Redesigning a nanobody against proteasome assembly chaperone 4

The surface covered here is a shallow patch on proteasome assembly chaperone 4 from Caenogastropoda, where an exposed strand and the loop after it lie beside a helix. The strand and loop offer an acidic residue, an asparagine and some greasy side chains. The helix offers a leucine flanked by polar and charged residues. The binder is a nanobody of 113 residues, and the target chain may be a single domain of the protein. Nothing was tested at the bench: the structures and every effect on binding come from computation. Numbering runs sequentially along each chain.

Target sequence: MEGNDETNVESIHPLISVHNFEDNILGNQIYFHVIKLSESFHICVGTAAVMKNMAVAMQTKYNKGSASGNALFGDAGDTVSLNMAQKLAQKTGKQVFVSCSVPYDQNLIPLVEKRISDEIKSHPQHF
Starting nanobody: EVQLVESGGGVVQPGGSLRLSCVASRILSDDDYMAWYRQTPGNQRDWLATIGPGDKTYYADSVKGRFTVSRDNAKNTVYLQMNSLRPEDTALYYCRDMGYHYWGQGTLVTVSS

In the starting model, Y33 in CDR1 reaches the target's L26, N107 and L111, with a hydrogen bond to N107. Two CDR2 residues, T50 and Y58, rest against L26. From the framework, W47 covers N24, L26 and G27, while the side chain of Y37 hydrogen-bonds to the backbone of N24. In CDR3, R96 forms a salt bridge with D23 but sits near the like-charged R115, M98 meets I25, and H101 lies against R115 and D118. This design is the first reference.

Trial 1 makes one mutation, Y to N at position 33, in CDR1. The tyrosine spans the target's L26, N107 and L111 and hydrogen-bonds to N107. Predicted binding is reduced, and the reference stays. The model no longer places the binder with confidence, so there are no new contacts to read. Asparagine is polar but small, and probably cannot replace the broad aromatic surface.

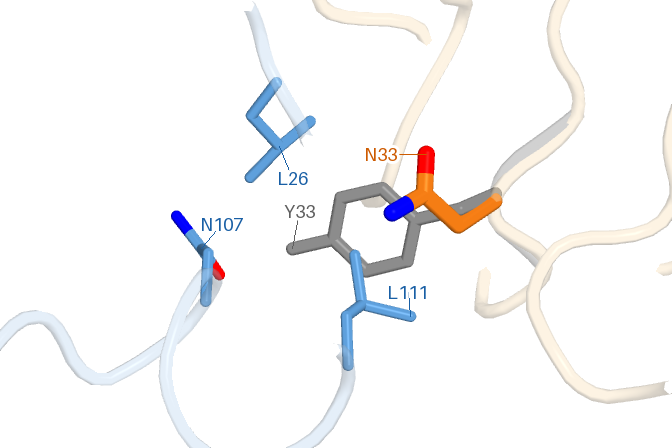
Y to N at position 33, with the variant laid onto the earlier design's pose, near target residues L26, N107 and L111 (old side chain gray, new one orange, target blue). Each close-up shows one of several predicted models, with close polar atoms joined by dashes; some don't hold up in repeat predictions, and the text doesn't count them.

Trial 2 changes two neighbors in CDR3: M to F at position 98 and G to T at position 99. M98 sits on the target's I25, and G99 only grazes K114. The result is a predicted loss, so the reference is kept. No reliable placement remains for either new side chain. Both mutations add bulk in a tight stretch of loop, which may be the problem, but the pair cannot be separated.

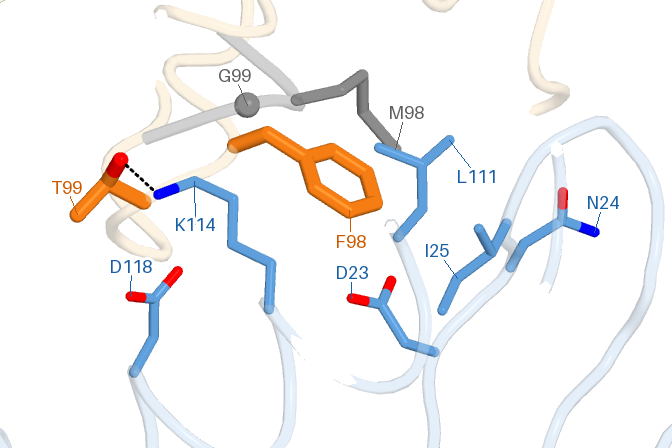
M to F at position 98 and G to T at position 99, near target residues D23, N24, I25, L111, K114 and D118.

Trial 3 combines M to E at position 98 with H to G at position 101, both in CDR3. The methionine touches the target's I25; the histidine lies against R115 and D118. Again predicted binding is reduced and the reference is unchanged, with no dependable pose to inspect. A charged glutamate is a poor match for greasy I25, and glycine has no side chain to offer the helix. Either could be responsible.

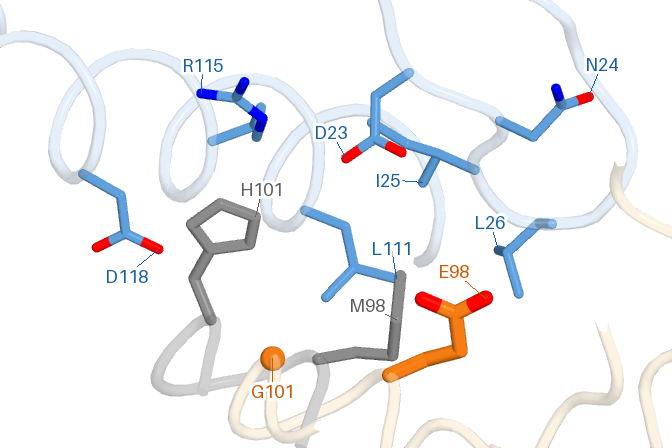
M to E at position 98 and H to G at position 101, near target residues D23, N24, I25, L26, L111, R115 and D118.

Trial 4 is Y to H at position 100, in CDR3, where the tyrosine makes only light contact with the target's K114 and D118. Predicted binding is essentially unchanged, and the mutation is not carried forward. H100 still brushes D118. Elsewhere, Y58 gains packing and a hydrogen bond with N107, while Y33 loses L26. With so little contact at position 100 to begin with, a small effect is unsurprising.

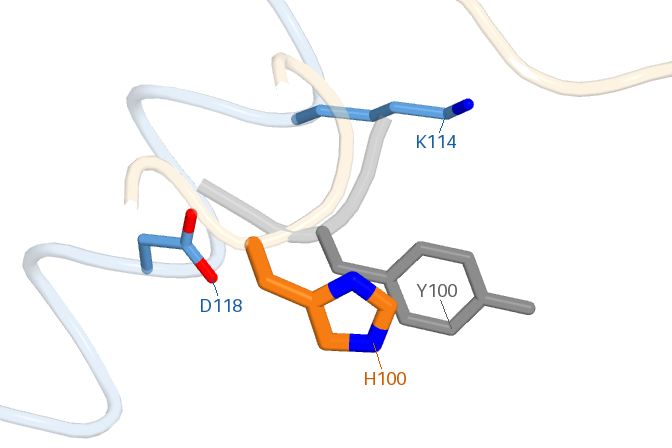
Y to H at position 100, near target residues K114 and D118.

Trial 5 pairs Y to F at position 33 with G to L at position 99. Y33 holds its place against the target's L26, N107 and L111 and its hydrogen bond to N107; G99 lies lightly near K114. The model gives a predicted loss, and the reference stays. The binder's placement becomes uncertain. Phenylalanine lacks the hydroxyl needed for that hydrogen bond, though the added leucine may matter just as much.

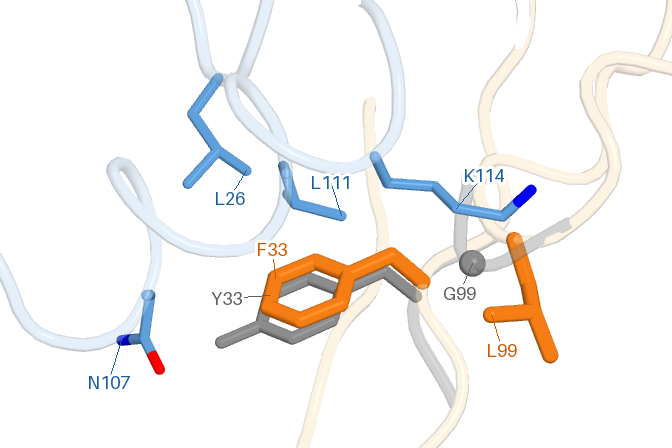
Y to F at position 33 and G to L at position 99, near target residues L26, N107, L111 and K114.

Trial 6 returns to M to F at position 98, now with G to N at position 99. The old residues are the same: M98 on the target's I25, G99 just within reach of K114. This too is a predicted loss, and the reference does not move. No trustworthy pose results. As in trial 2, extra bulk at both positions is a plausible cause, with neither mutation isolated.

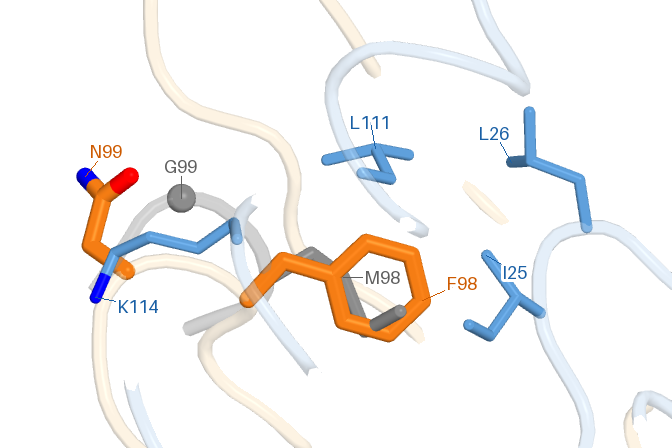
M to F at position 98 and G to N at position 99, near target residues I25, L26, L111 and K114.

Trial 7 tests R to H at position 96, in CDR3. The arginine forms a salt bridge with the target's D23, at the cost of sitting near the positive R115. Predicted binding is reduced, so R96 remains in the reference. The model cannot settle on a pose. Histidine is shorter and mostly uncharged at neutral pH, so it probably pairs less well with D23.

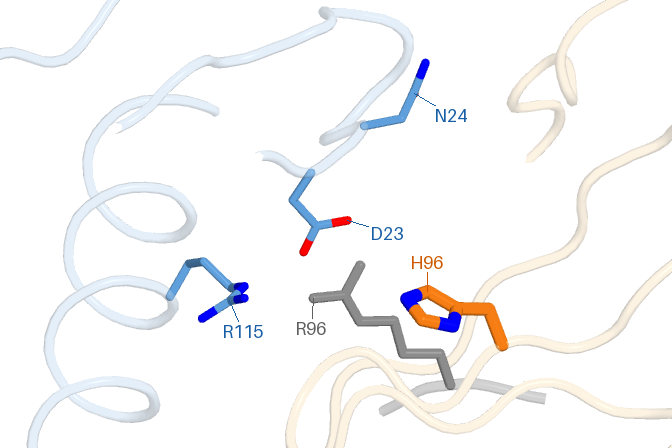
R to H at position 96, near target residues D23, N24 and R115.

Trial 8 joins Y to D at position 33 with R to L at position 96. Y33 supplies contact with the target's L26, N107 and L111 plus the N107 hydrogen bond, and R96 supplies the salt bridge to D23. Together the mutations bring a predicted loss, and neither is kept. Confidence in the pose is gone. Aspartate puts a charge near leucines, and leucine cannot form a salt bridge; the two effects remain tangled.

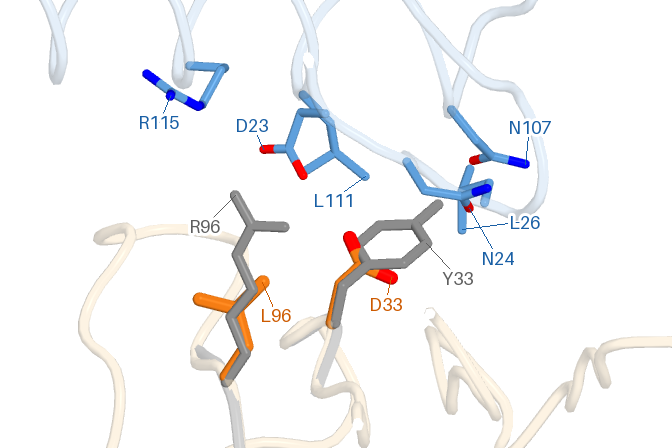
Y to D at position 33 and R to L at position 96, with the variant laid onto the earlier design's pose, near target residues D23, N24, L26, N107, L111 and R115.

Trial 9 is T to I at position 50, in CDR2, where the threonine rests on the target's L26. Greasy against greasy looks reasonable, yet the outcome is a predicted loss and the reference keeps T50. The pose is no longer well defined. Isoleucine is larger than threonine, so limited room is one possible reason.

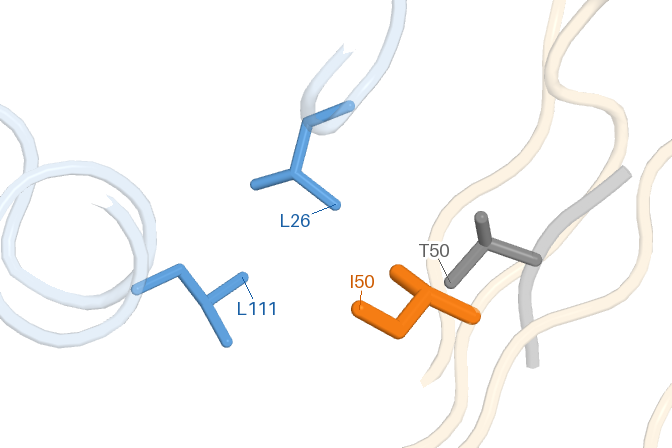
T to I at position 50, near target residues L26 and L111.

Trial 10 makes Y to L at position 33, again replacing the tyrosine that covers the target's L26, N107 and L111 and hydrogen-bonds to N107. This time there is a predicted gain, and the variant becomes the reference. L33 now sits against L111 and K114, and the whole binder shifts. Y37 packs against N24, P53 against K114, and K56 hydrogen-bonds to N107. W47 loses N24, H101 loses D118, and R96 moves away from R115. Leucine suits greasy L111, but the shift is too broad to credit that contact alone.

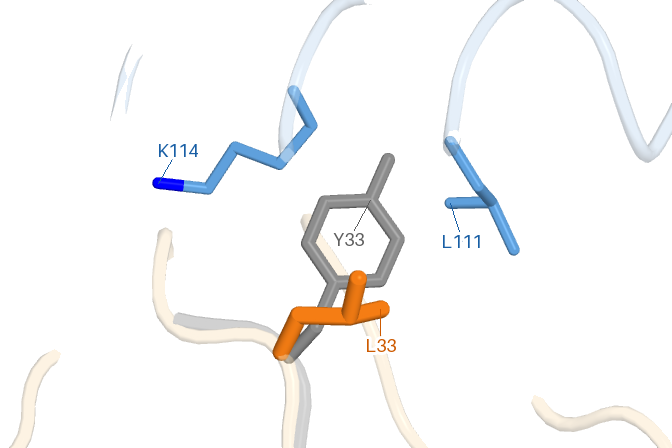
Y to L at position 33, with the old binder laid onto the new pose, near target residues L111 and K114.

Trial 11 starts from that reference and changes Y to P at position 100. In this pose the tyrosine has no lasting contact with the target. Predicted binding is improved, and P100 is carried forward. The proline has no steady contact either, so the interface does not explain the gain. Proline does stiffen a backbone, and a more rigid CDR3 might help.

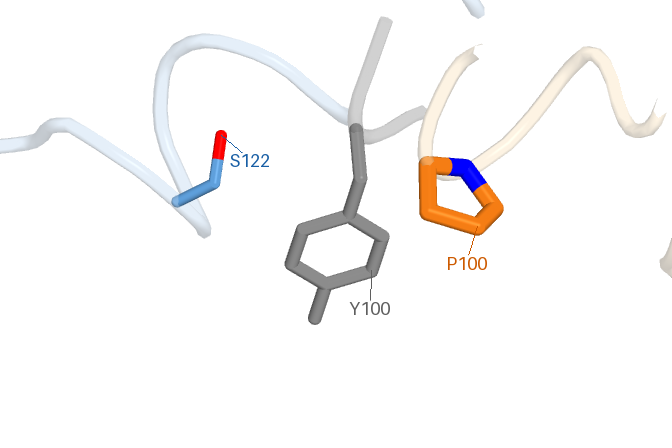
Y to P at position 100, near target residue S122.

Trial 12 takes position 33 from L back to Y and adds Y to I at position 58, in CDR2. L33 touches the target's L111 and K114; Y58 covers L26, N107 and L111. The pair yields a predicted gain and becomes the reference. Y33 now meets L111, and I58 meets L26 and N107. The pose shifts again: H101 exchanges a hydrogen bond with R115 for one with D118 and packs there, R96 returns near R115, Y37 loses its hydrogen bond to N24, and P53 leaves K114. Isoleucine is a natural partner for L26, but the two mutations cannot be told apart.

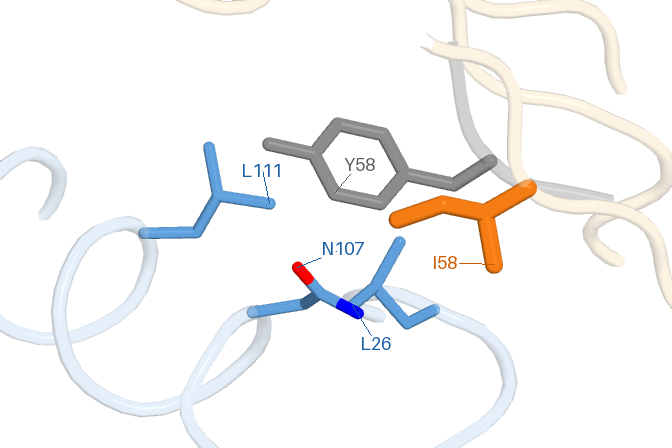
Y to I at position 58, near target residues L26, N107 and L111.

Trial 13 brings K to N at position 56, in CDR2, and H to Y at position 101, in CDR3. K56 has no steady contact in this reference, while H101 packs against the target's R115 and D118 and hydrogen-bonds to D118. Predicted binding is improved once more, and both mutations are carried forward. The side chain of Y101 hydrogen-bonds to the backbone of L111 and lies along K114, R115 and D118. N56 only skims N107. Y33 regains its hydrogen bond to N107, and M98 reaches L111. Tyrosine's larger ring probably covers more of the helix, though K56N may contribute.

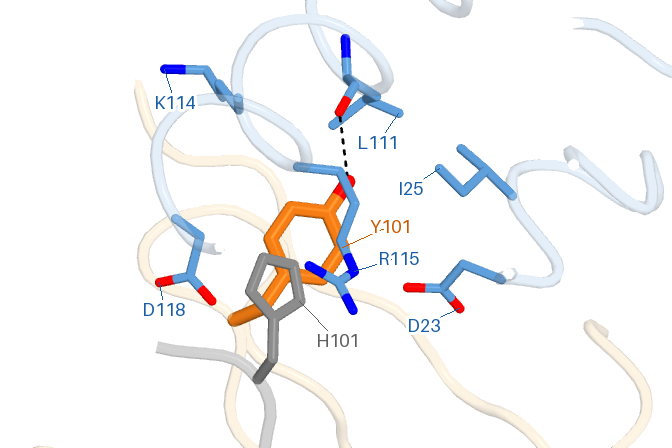
H to Y at position 101, near target residues D23, I25, L111, K114, R115 and D118.

Trial 14 sets T to K at position 50 beside P to Y at position 100. T50 rests on the target's L26, and P100 lightly meets D118. The outcome is a large predicted loss, and the reference stands. No confident placement survives. A long, charged lysine is a poor match for L26, but the loss of proline could also count.

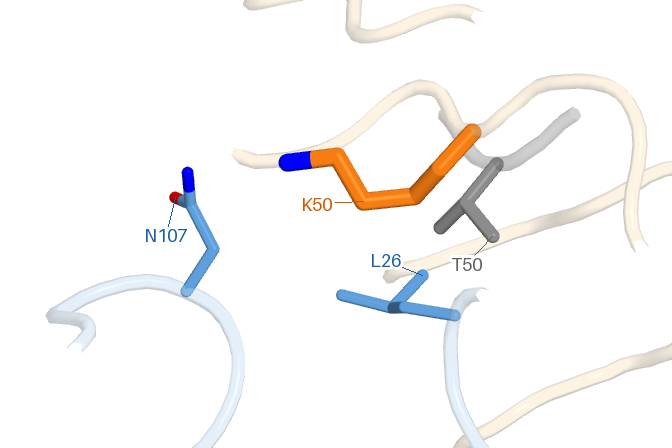
T to K at position 50, near target residues L26 and N107.

Trial 15 isolates Y to F at position 33. In the current reference the tyrosine hydrogen-bonds to the target's N107 and packs against N107, L111 and K114. Predicted binding is reduced, and Y33 stays. F33 keeps N107 and L111 but loses K114 and the hydrogen bond. Since the ring is retained, the missing hydroxyl is the likeliest cause.

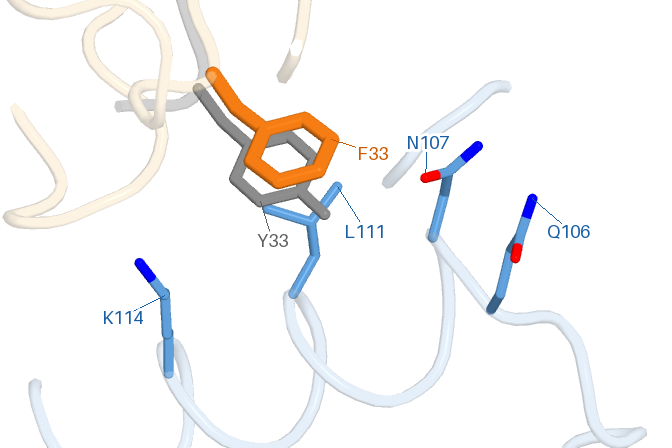
Y to F at position 33, near target residues Q106, N107, L111 and K114.

Trial 16 combines Y to N at position 33 with I to P at position 58. Y33 has the contacts just described, and I58 covers the target's L26 and N107. A large predicted loss follows, and the reference is retained. N33 touches only L111, and P58 has just a trace of contact with L26. Y37 also loses its packing on N24, and M98 leaves L111. Both replacements give up contact surface, so the damage is probably shared.

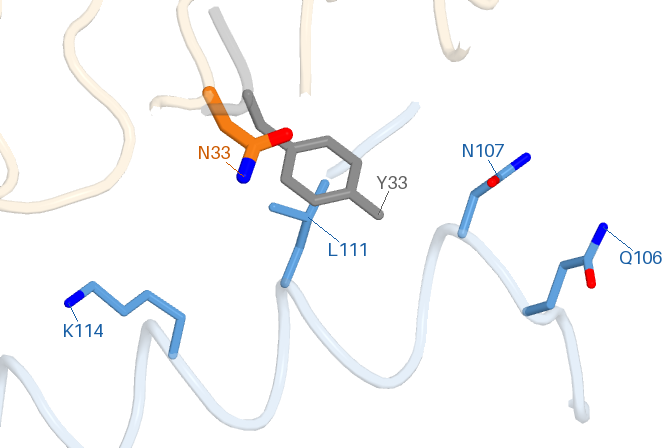
Y to N at position 33, near target residues Q106, N107, L111 and K114.

The best design overall is therefore the one from trial 13, with a large predicted gain over the start and a confidently modelled interface. It differs from the start by K to N at position 56, Y to I at 58, Y to P at 100 and H to Y at 101.

Final nanobody: EVQLVESGGGVVQPGGSLRLSCVASRILSDDDYMAWYRQTPGNQRDWLATIGPGDNTIYADSVKGRFTVSRDNAKNTVYLQMNSLRPEDTALYYCRDMGPYYWGQGTLVTVSS

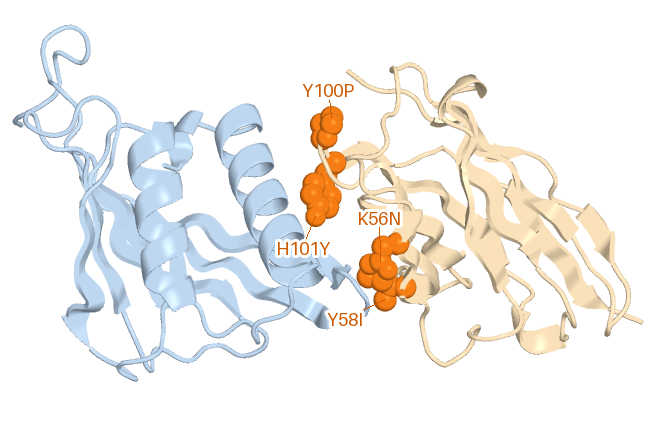
The whole final complex, with the target in pale blue, the binder in pale orange and the side chains that differ from the start as orange spheres.

What the predictions favor on this target is a greasy center with polar and charged contacts around it. Position 33 wants an aromatic ring with a hydroxyl, to meet L111 and N107: asparagine and phenylalanine each lose when tested alone. Leucine gained in the starting design, but the later return to tyrosine came with a further gain, shared with Y58I. Position 58 appears to suit isoleucine, against L26 and N107, and proline looks unwise there. Position 96 wants arginine for D23; histidine alone loses. Position 50 wants small threonine on L26, since isoleucine alone loses and lysine shared in a large loss.

Position 101 seems to favor tyrosine along the helix, at K114, R115 and D118, though its gain came with K56N. Methionine at 98 and glycine at 99 are best left alone, with the caution that their replacements were only tried in pairs. Proline at 100 helps for reasons the contacts don't show. Y37, R45 and W47 hold the strand and loop from the framework, R45 through its backbone to N24; none was varied, so their importance is only inferred. Above all, avoid small or charged residues at 33, the loss of positive charge at 96, and added bulk at 50.